The starting design is a helical minibinder of 71 residues, set against a VOC domain-containing protein.

Target sequence: MSLELLGLDNVLLPVGDLAEAVDFYERAGFPLAFRLDEAGIAGLKVGTETPGVLLRQEDGLPHRPAGEWSPRLWIEVPDARKAAVELTSAGVVPGAPFSVSTGWTVELADPWGNILGFTDYLKRPSLARATATAGEHEPDREREPTAR

Starting binder sequence: GELSVEEMKKLYPILSKAGDKDGILDLLKAALKYYKDHKDESPEDTKKVLELIRKIADKYPSVMWEELGNN

Co-folded model of the target and the binder:
Amino acid sequence: MSLELLGLDNVLLPVGDLAEAVDFYERAGFPLAFRLDEAGIAGLKVGTETPGVLLRQEDGLPHRPAGEWSPRLWIEVPDARKAAVELTSAGVVPGAPFSVSTGWTVELADPWGNILGFTDYLKRPSLARATATAGEHEPDREREPTAR
Amino acid sequence: GELSVEEMKKLYPILSKAGDKDGILDLLKAALKYYKDHKDESPEDTKKVLELIRKIADKYPSVMWEELGNN
């Protein structure tokens, strides 16, 4: 076996309009890392991992619904149902949250039919990623509740 | 000196075939600088350098992140 897979690298997403896409993804919780409008390219951060998501403008790509069998990009979040509320408040309307064996998931399609999922591990916390708060180097963090 | 757009376009396939990611990074830096410095001089050369940048992003997204992802 000569092929060795080392990890997921980038996810390239085609979009029809870069400015519209950046607005959508920022409201969906993806911080913008870089943007080259004339080249039709933007990079979005996904948590602390790099690389992340690369938006690639494809001129003439229309708005379209997601296909029933389209691939899904699932991103871990601390609480998917809370994420659904935040997405709705930001003006991006997700589908209804649904239960899976590890926790909850909510799915969202962008205007071009790319499918995102926000999934948690609240039913199996031992499988969840360690949170970024493991490094307590942010001195002015607000007080957290004493219960987890 | 400064590379022309045609020199950059000739270098890309050589570096890509060799798998030379450090060379692709240097080429991306040159292409971005060319665009910044010359975008108002020649519409044709500007279009060609933007196409080169898009080609690098399509095949070498990790190089894009290395150069641009700290902003």
């Amino acid at each position: 076996m000569s092929l060795e897979l080392l990890g997921l690298d980038n996810v390239l997403l085609p979009v029809g309009d870069l400015a519209e896409a950046v607005d959508f993804y920022e409201r969906a919780g993806f911080p913008l890392a870089f943007r080259l409008d004339e080249a039709g390219i933007a990079g979005l951060k996904v948590g602390t991992e790099t690389p992340g998501v690369l938006l690639r403008q494809e001129d003439g790509l229309p708005h379209r619904p997601a296909g029933e069998w389209s691939p899904r990009l699932w991103i871990e979040v601390p609480d998917a149902r809370k994420a659904a509320v935040e997405l709705t408040s930001a003006g991006v309307v997700p589908g209804a949250p649904f239960s899976v064996s590890t926790g909850w998931t909510v799915e969202l399609a962008d205007p071009w039919g790319n499918i995102l999922g926000f999934t948690d591990y609240l039913k199996r916390p031992s499988l969840a990623r360690a949170t970024a708060t493991a490094g307590e180097h942010e001195p002015d963090r607000e007080r957290e509740p004493t219960a987890r | 000196g400064e590379l022309s757009v045609e020199e950059m376009k000739k270098l890309y396939p050589i570096l890509s075939k060799a798998g030379d990611k450090d060379g692709i990074l240097d080429l991306l830096k040159a292409a971005l600088k060319y665009y910044k410095d010359h975008k108002d001089e020649s519409p044709e050369d500007t279009k060609k350098v933007l196409e080169l940048i898009r080609k690098i992003a399509d095949k070498y997204p990790s190089v894009m992140w290395e150069e641009l992802g700290n902003n």

The structures and binding effects described here are computed estimates and would need to be confirmed by experiment.

The binder rests mainly on its third and fourth helices. In helix 3, L50 lies against target E38 and A39, A57 meets target I41, and D58 forms a salt bridge with target R56. Binder R54 hydrogen-bonds to the backbone of target A39 and Q57. In helix 4, P61 touches target N10 and L12, W65 lies across the strands around target F34 and G43, and L68 covers target F34 and L36. From helix 2, Y35 also reaches target E38.

Every mutation is in the binder. Each mutant is built from and compared with the reference, the best design so far, which at first is the starting design.

Problem: Binder I53, in helix 3, only grazes target L36, A39 and I41. What does I53R do?

Solution: The mutant is predicted to bind much more weakly and is set aside. It has no reliable pose, so its contacts are unknown. The neighboring target side chains are all nonpolar, and a long, charged arginine would probably shed water there without finding a partner.

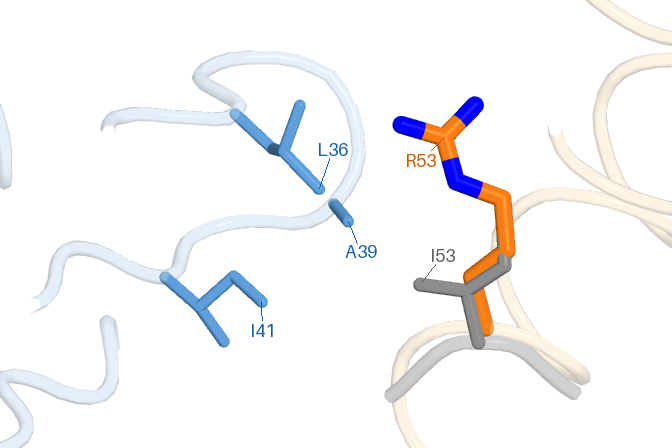
I53R beside target L36, A39 and I41, with the old side chain gray, the new one orange and the target's residues blue. These views use one predicted model apiece and draw its polar contacts as dashes; the text counts only contacts that most of the models share.

Problem: In helix 4, binder L68 rests on target F34 and L36. How does L68M compare?

Solution: Predicted binding is essentially unchanged, and the reference keeps leucine. The methionine holds on to F34 but leaves L36, which binder I53 now touches. Binder R54 gains a hydrogen bond to the backbone of target G40, while both it and L50 lose their packing against target A39. These gains and losses may simply cancel.

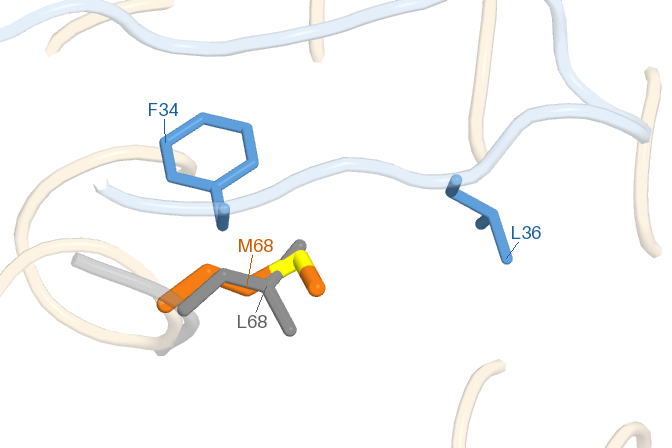
L68M with target F34 and L36.

Problem: Binder M64, also in helix 4, brushes target F34, L36 and I41. What follows from M64I?

Solution: There is no real change in predicted binding, so methionine stays. The isoleucine settles against target I41, and binder W65 loses touch with target K45. Exchanging one sizeable nonpolar side chain for another seems to matter little here.

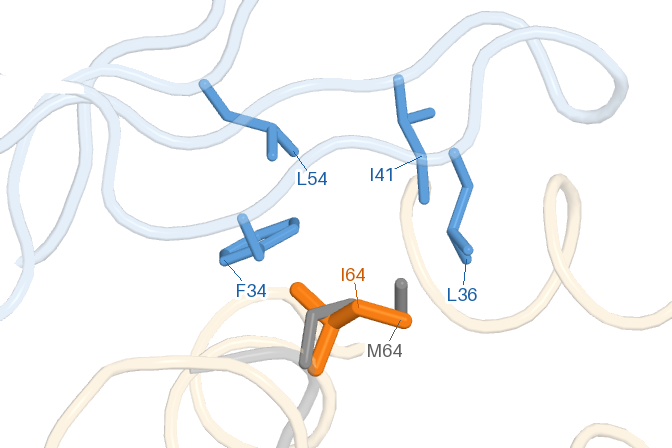
M64I with target F34, L36, I41 and L54.

Problem: L68K puts a lysine where the binder's leucine covers target F34 and L36. What is the effect?

Solution: The predicted effect is negative, and the model cannot place the binder with confidence. Lysine is about as long as the tolerated methionine, so the likely trouble is its charged tip over a greasy patch. The mutation is dropped.

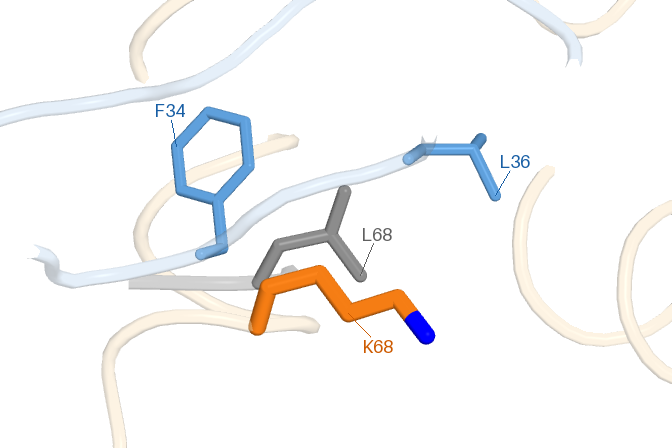
L68K with target F34 and L36.

Problem: Binder W65 hydrogen-bonds to target N10 and lies against A33, F34, G43, L44, K45, P51 and G52. How does W65F fare?

Solution: W65F is predicted to strengthen binding and becomes the reference. The phenylalanine gives up the hydrogen bond and the contacts with K45 and P51, but it packs against N10, reaches V53 and retains the rest. Glycines have no side chain, so target G43 and G52 leave room for a flat ring to approach the strands. The smaller ring may fit that space more neatly.

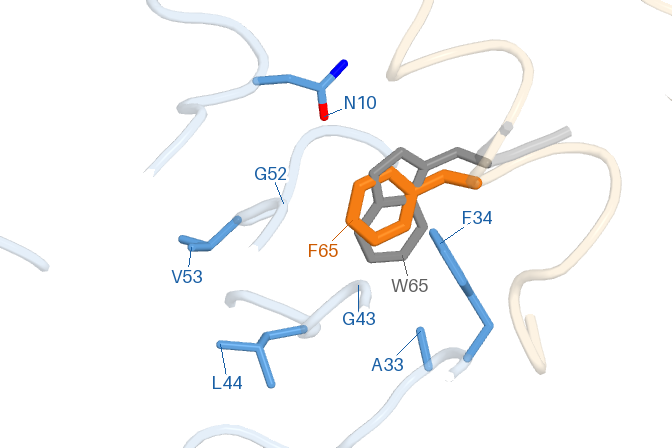
W65F with target N10, A33, F34, G43, L44, G52 and V53.

Problem: In helix 3, binder D58 leans on target R56 and forms a salt bridge with it. What happens with D58T?

Solution: Predicted binding is improved, and T58 joins F65 in the reference. The threonine hydrogen-bonds to R56 and also touches target L12. With both a hydroxyl and a methyl group, it plausibly suits a spot bordered by an arginine and a leucine. A salt bridge near solvent can be worth little once the cost of stripping water from its charges is paid.

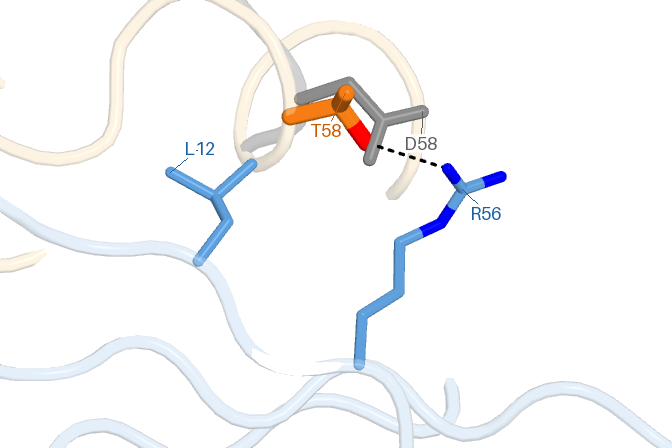
D58T with target L12 and R56.

Problem: Binder G69, in the loop after helix 4, makes only glancing contact with target A33 and F34. Does G69A make a difference?

Solution: Predicted binding stays level, and glycine is retained. The alanine skims the same residues just as lightly, so its methyl group apparently finds nothing to fill.

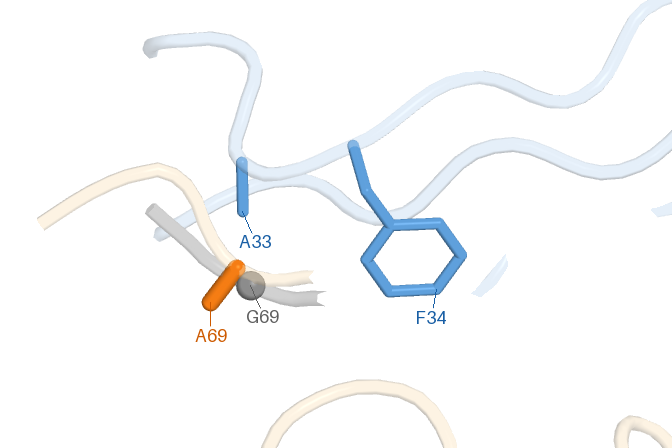
G69A with target A33 and F34.

Problem: Binder K9, in helix 1, has no lasting contact with the target. What comes of reversing its charge with K9E?

Solution: The predicted effect is neutral, and the mutation is not kept. The glutamate is equally out of touch with the target, which probably explains why its charge hardly matters.

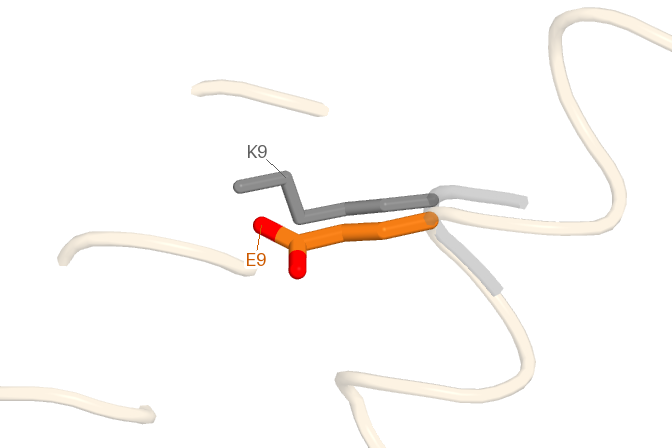
K9E, with no target residue near enough to be drawn.

Problem: Binder F65 sits among target N10, A33, F34, G43, L44, G52 and V53. How does F65I, another nonpolar choice, perform?

Solution: It is predicted to bind far more weakly, so F65 stays. The isoleucine reaches only A33 and F34. Elsewhere, binder L50 leaves target A39, L68 leaves target F34, and T58 loses its hydrogen bond to target R56. A short, branched side chain seems unable to span the site as the ring does, and the rest of the interface loosens too.

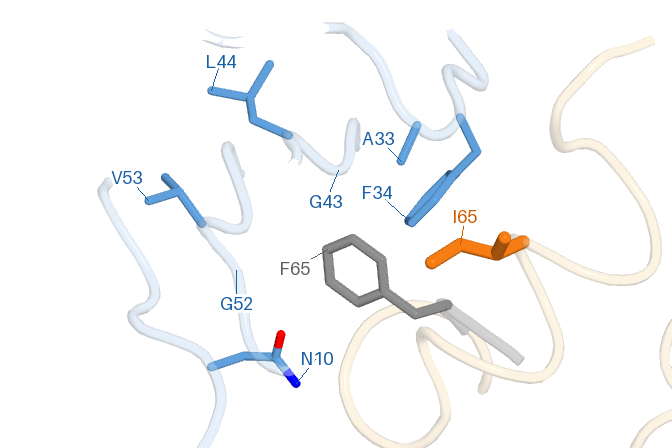
F65I with target N10, A33, F34, G43, L44, G52 and V53.

Problem: One mutant combines D37I in helix 2, T46A in helix 3 and L68M. Binder D37 and T46 make no persistent target contact, while L68 touches target F34. What is the joint result?

Solution: Together they leave predicted binding about where it was, and none is carried forward. I37 and A46 remain clear of the target, and M68 meets F34 as the leucine did. An interface so little altered is consistent with that result.

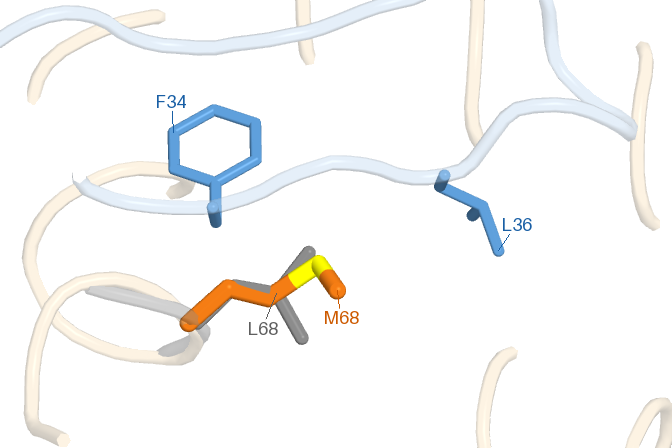
L68M with target F34 and L36.

Problem: Binder T46 lies off the interface. What does T46A do by itself?

Solution: Predicted binding is again unchanged, and the reference keeps threonine. The alanine makes no steady target contact either. Binder R54 loses a hydrogen bond to the backbone of target G40, apparently at little cost.

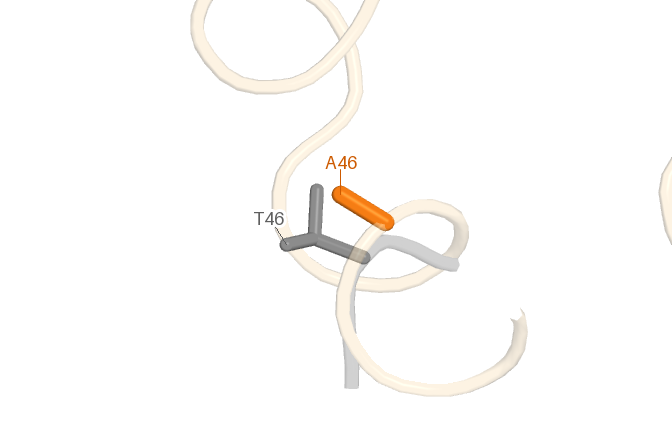
T46A, with no target residue close enough to appear.

Problem: Y12F in helix 1, A30Q in helix 2 and M64A in helix 4 are made together. Binder Y12 and A30 have no steady target contact, and M64 rests on target F34. How does this mutant compare?

Solution: It is predicted to bind more tightly, and all three mutations enter the reference. F12 and Q30 remain away from the target, A64 only grazes F34, and binder A57 loses contact with target I41. The contacts do not explain the gain. A smaller residue at 64 might let helix 4 settle, or the other mutations might steady the binder's fold, but none can be credited individually.

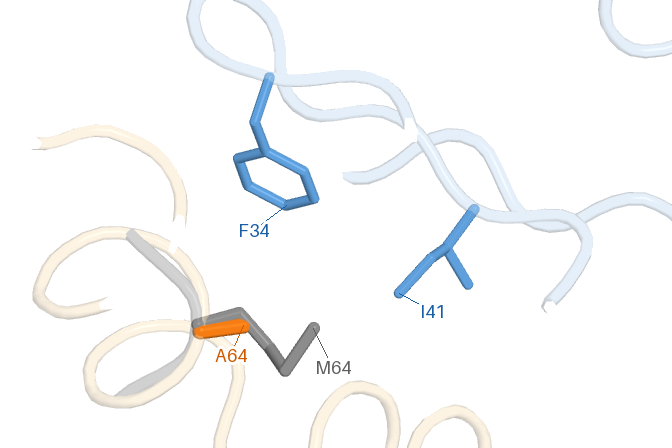
M64A with target F34 and I41.

Problem: Binder L50, in helix 3, lies against E38 and A39 in a target helix. What is the effect of L50R?

Solution: L50R is predicted to weaken binding and is discarded. The arginine still touches E38 but forms no salt bridge with it and loses A39, although binder T58 picks up contact with target L12. Leucine's nonpolar packing on this helix seems more useful than an opposite charge placed nearby.

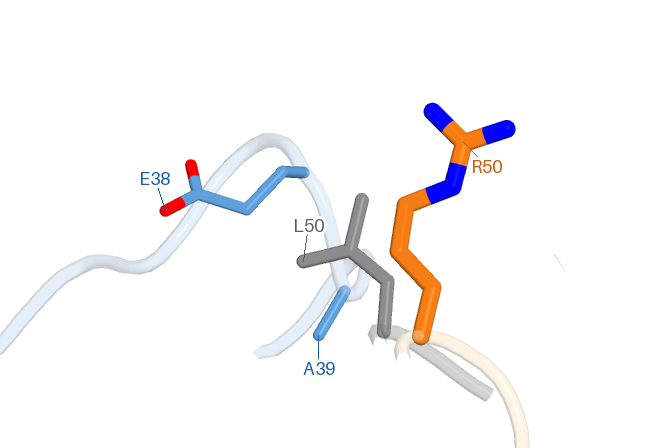
L50R with target E38 and A39.

Problem: The ring of binder F65 extends from target A33 and F34 to N10, G43, L44, G52 and V53. What does F65Q bring?

Solution: Predicted binding is sharply reduced, and the reference stands. Like isoleucine, glutamine contacts only A33 and F34. Binder A57, P61 and L68 gain contacts with target I41, L54 and L36, respectively, without making up the loss. Since a polar and a nonpolar replacement give up the same contacts, the ring's shape and reach are probably what count.

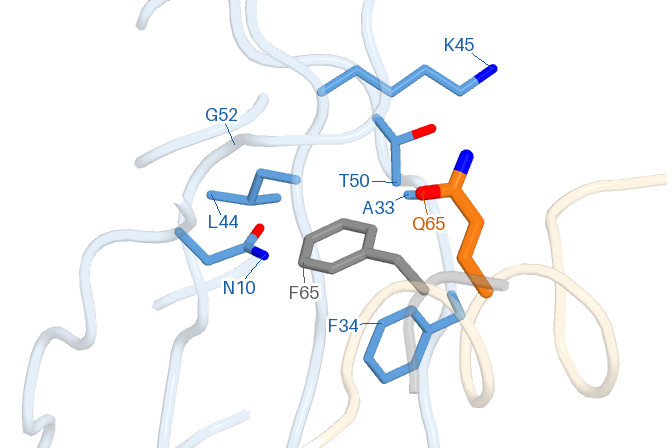
F65Q with target N10, A33, F34, L44, K45, T50 and G52.

Problem: F65W restores the binder's original tryptophan at the site lined by target N10, G43, G52 and V53. How does it fare in the present reference?

Solution: The predicted effect is strongly negative, so phenylalanine remains. The tryptophan loses N10 and V53 and extends toward target K45, T50 and P51, without the hydrogen bond it made to N10 in the starting design. The larger ring appears to sit off center. The gap between the two rings is wider than before, perhaps because the intervening mutations have changed how the binder rests.

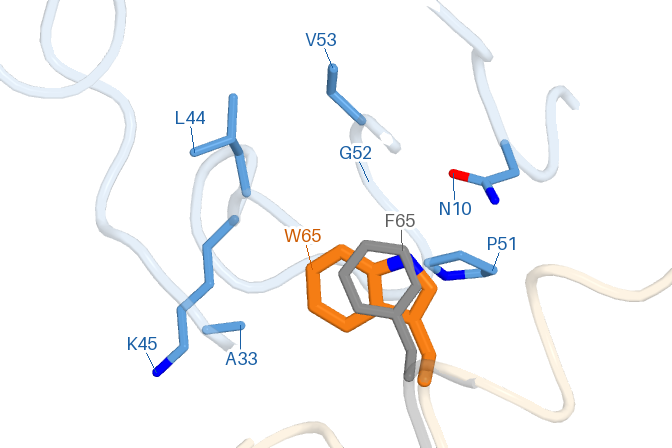
F65W with target N10, A33, L44, K45, P51, G52 and V53.

Problem: Binder A64 is only in faint contact with target F34. What happens with A64D?

Solution: This mutant is predicted to bind much more weakly, has no dependable pose and is not kept. Methionine, isoleucine and alanine have all been accommodated here, which points to charge as the likely cause. A carboxylate beside F34 would be partly cut off from water, so even a light contact can restrict the chemistry allowed.

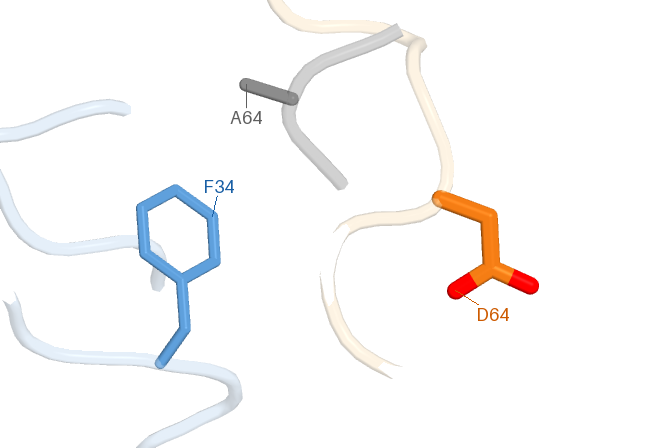
A64D near target F34, with the mutant superimposed on the reference pose.

Problem: Binder P61, in helix 4, touches target N10 and L12. What results from P61W?

Solution: Predicted binding is reduced, and proline is retained. The tryptophan makes extensive contact, including target A33, F34, G43, L44, G52 and L54, and hydrogen-bonds to the backbone of V53. Much of that surface is the site of binder F65, which loses target N10 and G43. Binder T58 also shifts, trading its packing on target R56 for L54 and a backbone hydrogen bond to N10. The two rings probably compete for the same space.

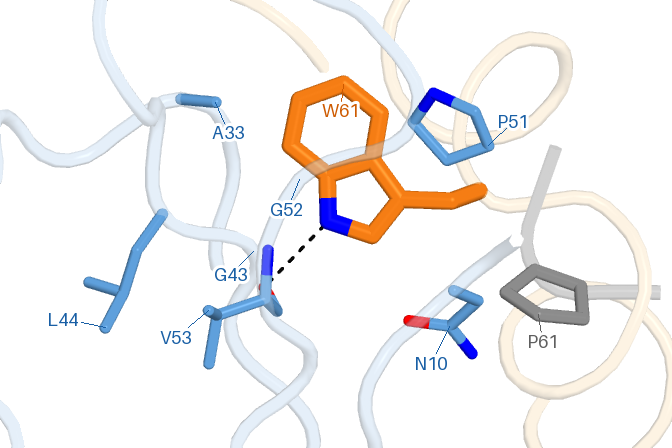
P61W with target N10, A33, G43, L44, P51, G52 and V53.

Problem: In the current reference, binder L68 contacts target F34. What does L68M do in this setting?

Solution: This time the predicted effect is positive, and M68 is adopted. The methionine covers target F34, L36 and I41, while binder I53 gains contact with target L36 and N70 with target A33. Both earlier mutants containing L68M were neutral, and both still had M64, one helical turn away. Alanine at 64 may leave room for the flexible methionine to spread, though other positions have changed too.

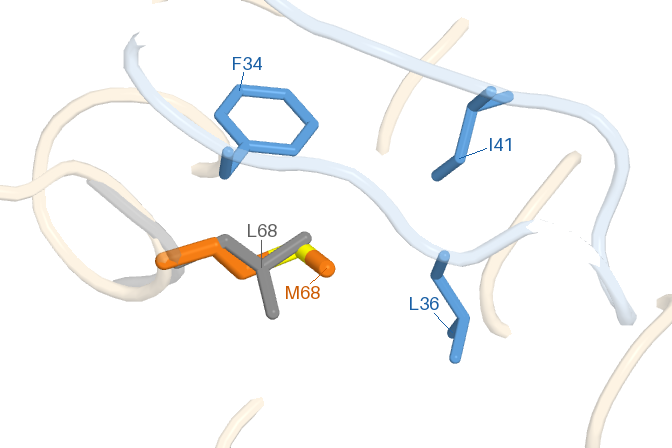
L68M with target F34, L36 and I41.

Problem: L50N, I53D and R54L alter helix 3 together. Binder L50 rests on target E38 and A39, and I53 on target L36. Binder R54 hydrogen-bonds to the backbone of target A39, G40 and Q57 and forms a salt bridge with E58, while lying against the like-charged R56. What is the combined effect?

Solution: Predicted binding is greatly reduced, no trustworthy pose emerges, and the reference is kept. The mutant makes nonpolar contact residues polar and replaces a hydrogen-bonding arginine with a side chain that cannot form such bonds. Any of these changes could contribute, and their shares cannot be separated.

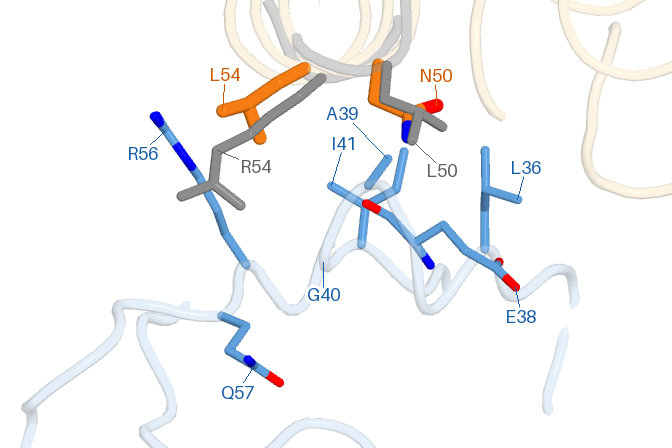
R54L and L50N near target L36, E38, A39, G40, I41, R56 and Q57, with the mutant superimposed on the reference pose.

The best design overall carries Y12F, A30Q, D58T, M64A, W65F and L68M. It is predicted to bind much more tightly than the starting design, and its interface is modelled with confidence.

Final binder sequence: GELSVEEMKKLFPILSKAGDKDGILDLLKQALKYYKDHKDESPEDTKKVLELIRKIATKYPSVAFEEMGNN

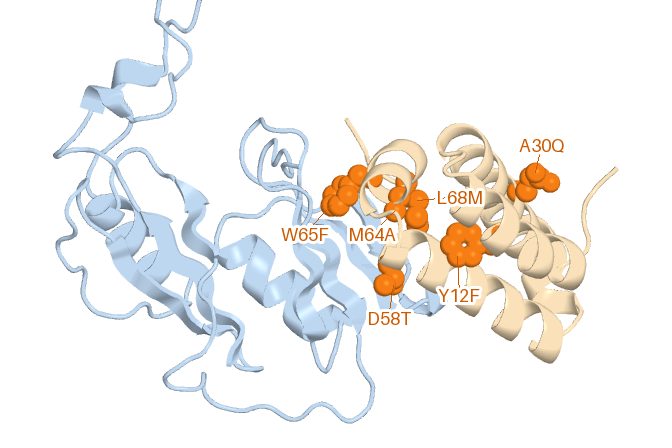
The whole final complex, with the target pale blue, the binder pale orange and the side chains that differ from the start as orange spheres.

Against this target, the predictions favor an interface carried by binder helices 3 and 4. The clearest preference is for phenylalanine at 65, lying over target G43 and G52 and reaching N10 and V53. Isoleucine, glutamine and tryptophan all fall short of it, and proline at 61 leaves it the room that tryptophan there appears to take. The patch of target F34, L36 and I41 favors nonpolar partners: isoleucine at 53, and methionine at 68 in a design with alanine at 64. Charged side chains at these positions are best avoided.

Along the edge of the site, the predictions prefer leucine to arginine at 50, against target E38 and A39, and threonine to aspartate at 58, beside target R56. Arginine at 54 supplies backbone hydrogen bonds and a salt bridge to target E58, though its contribution is not tested alone. Binder Y35 on target E38 and N70 on target A33 complete the rim. Overall, the predictions favor well-fitted nonpolar side chains on the target's strands, with charge kept to places where it has a partner or stays in water.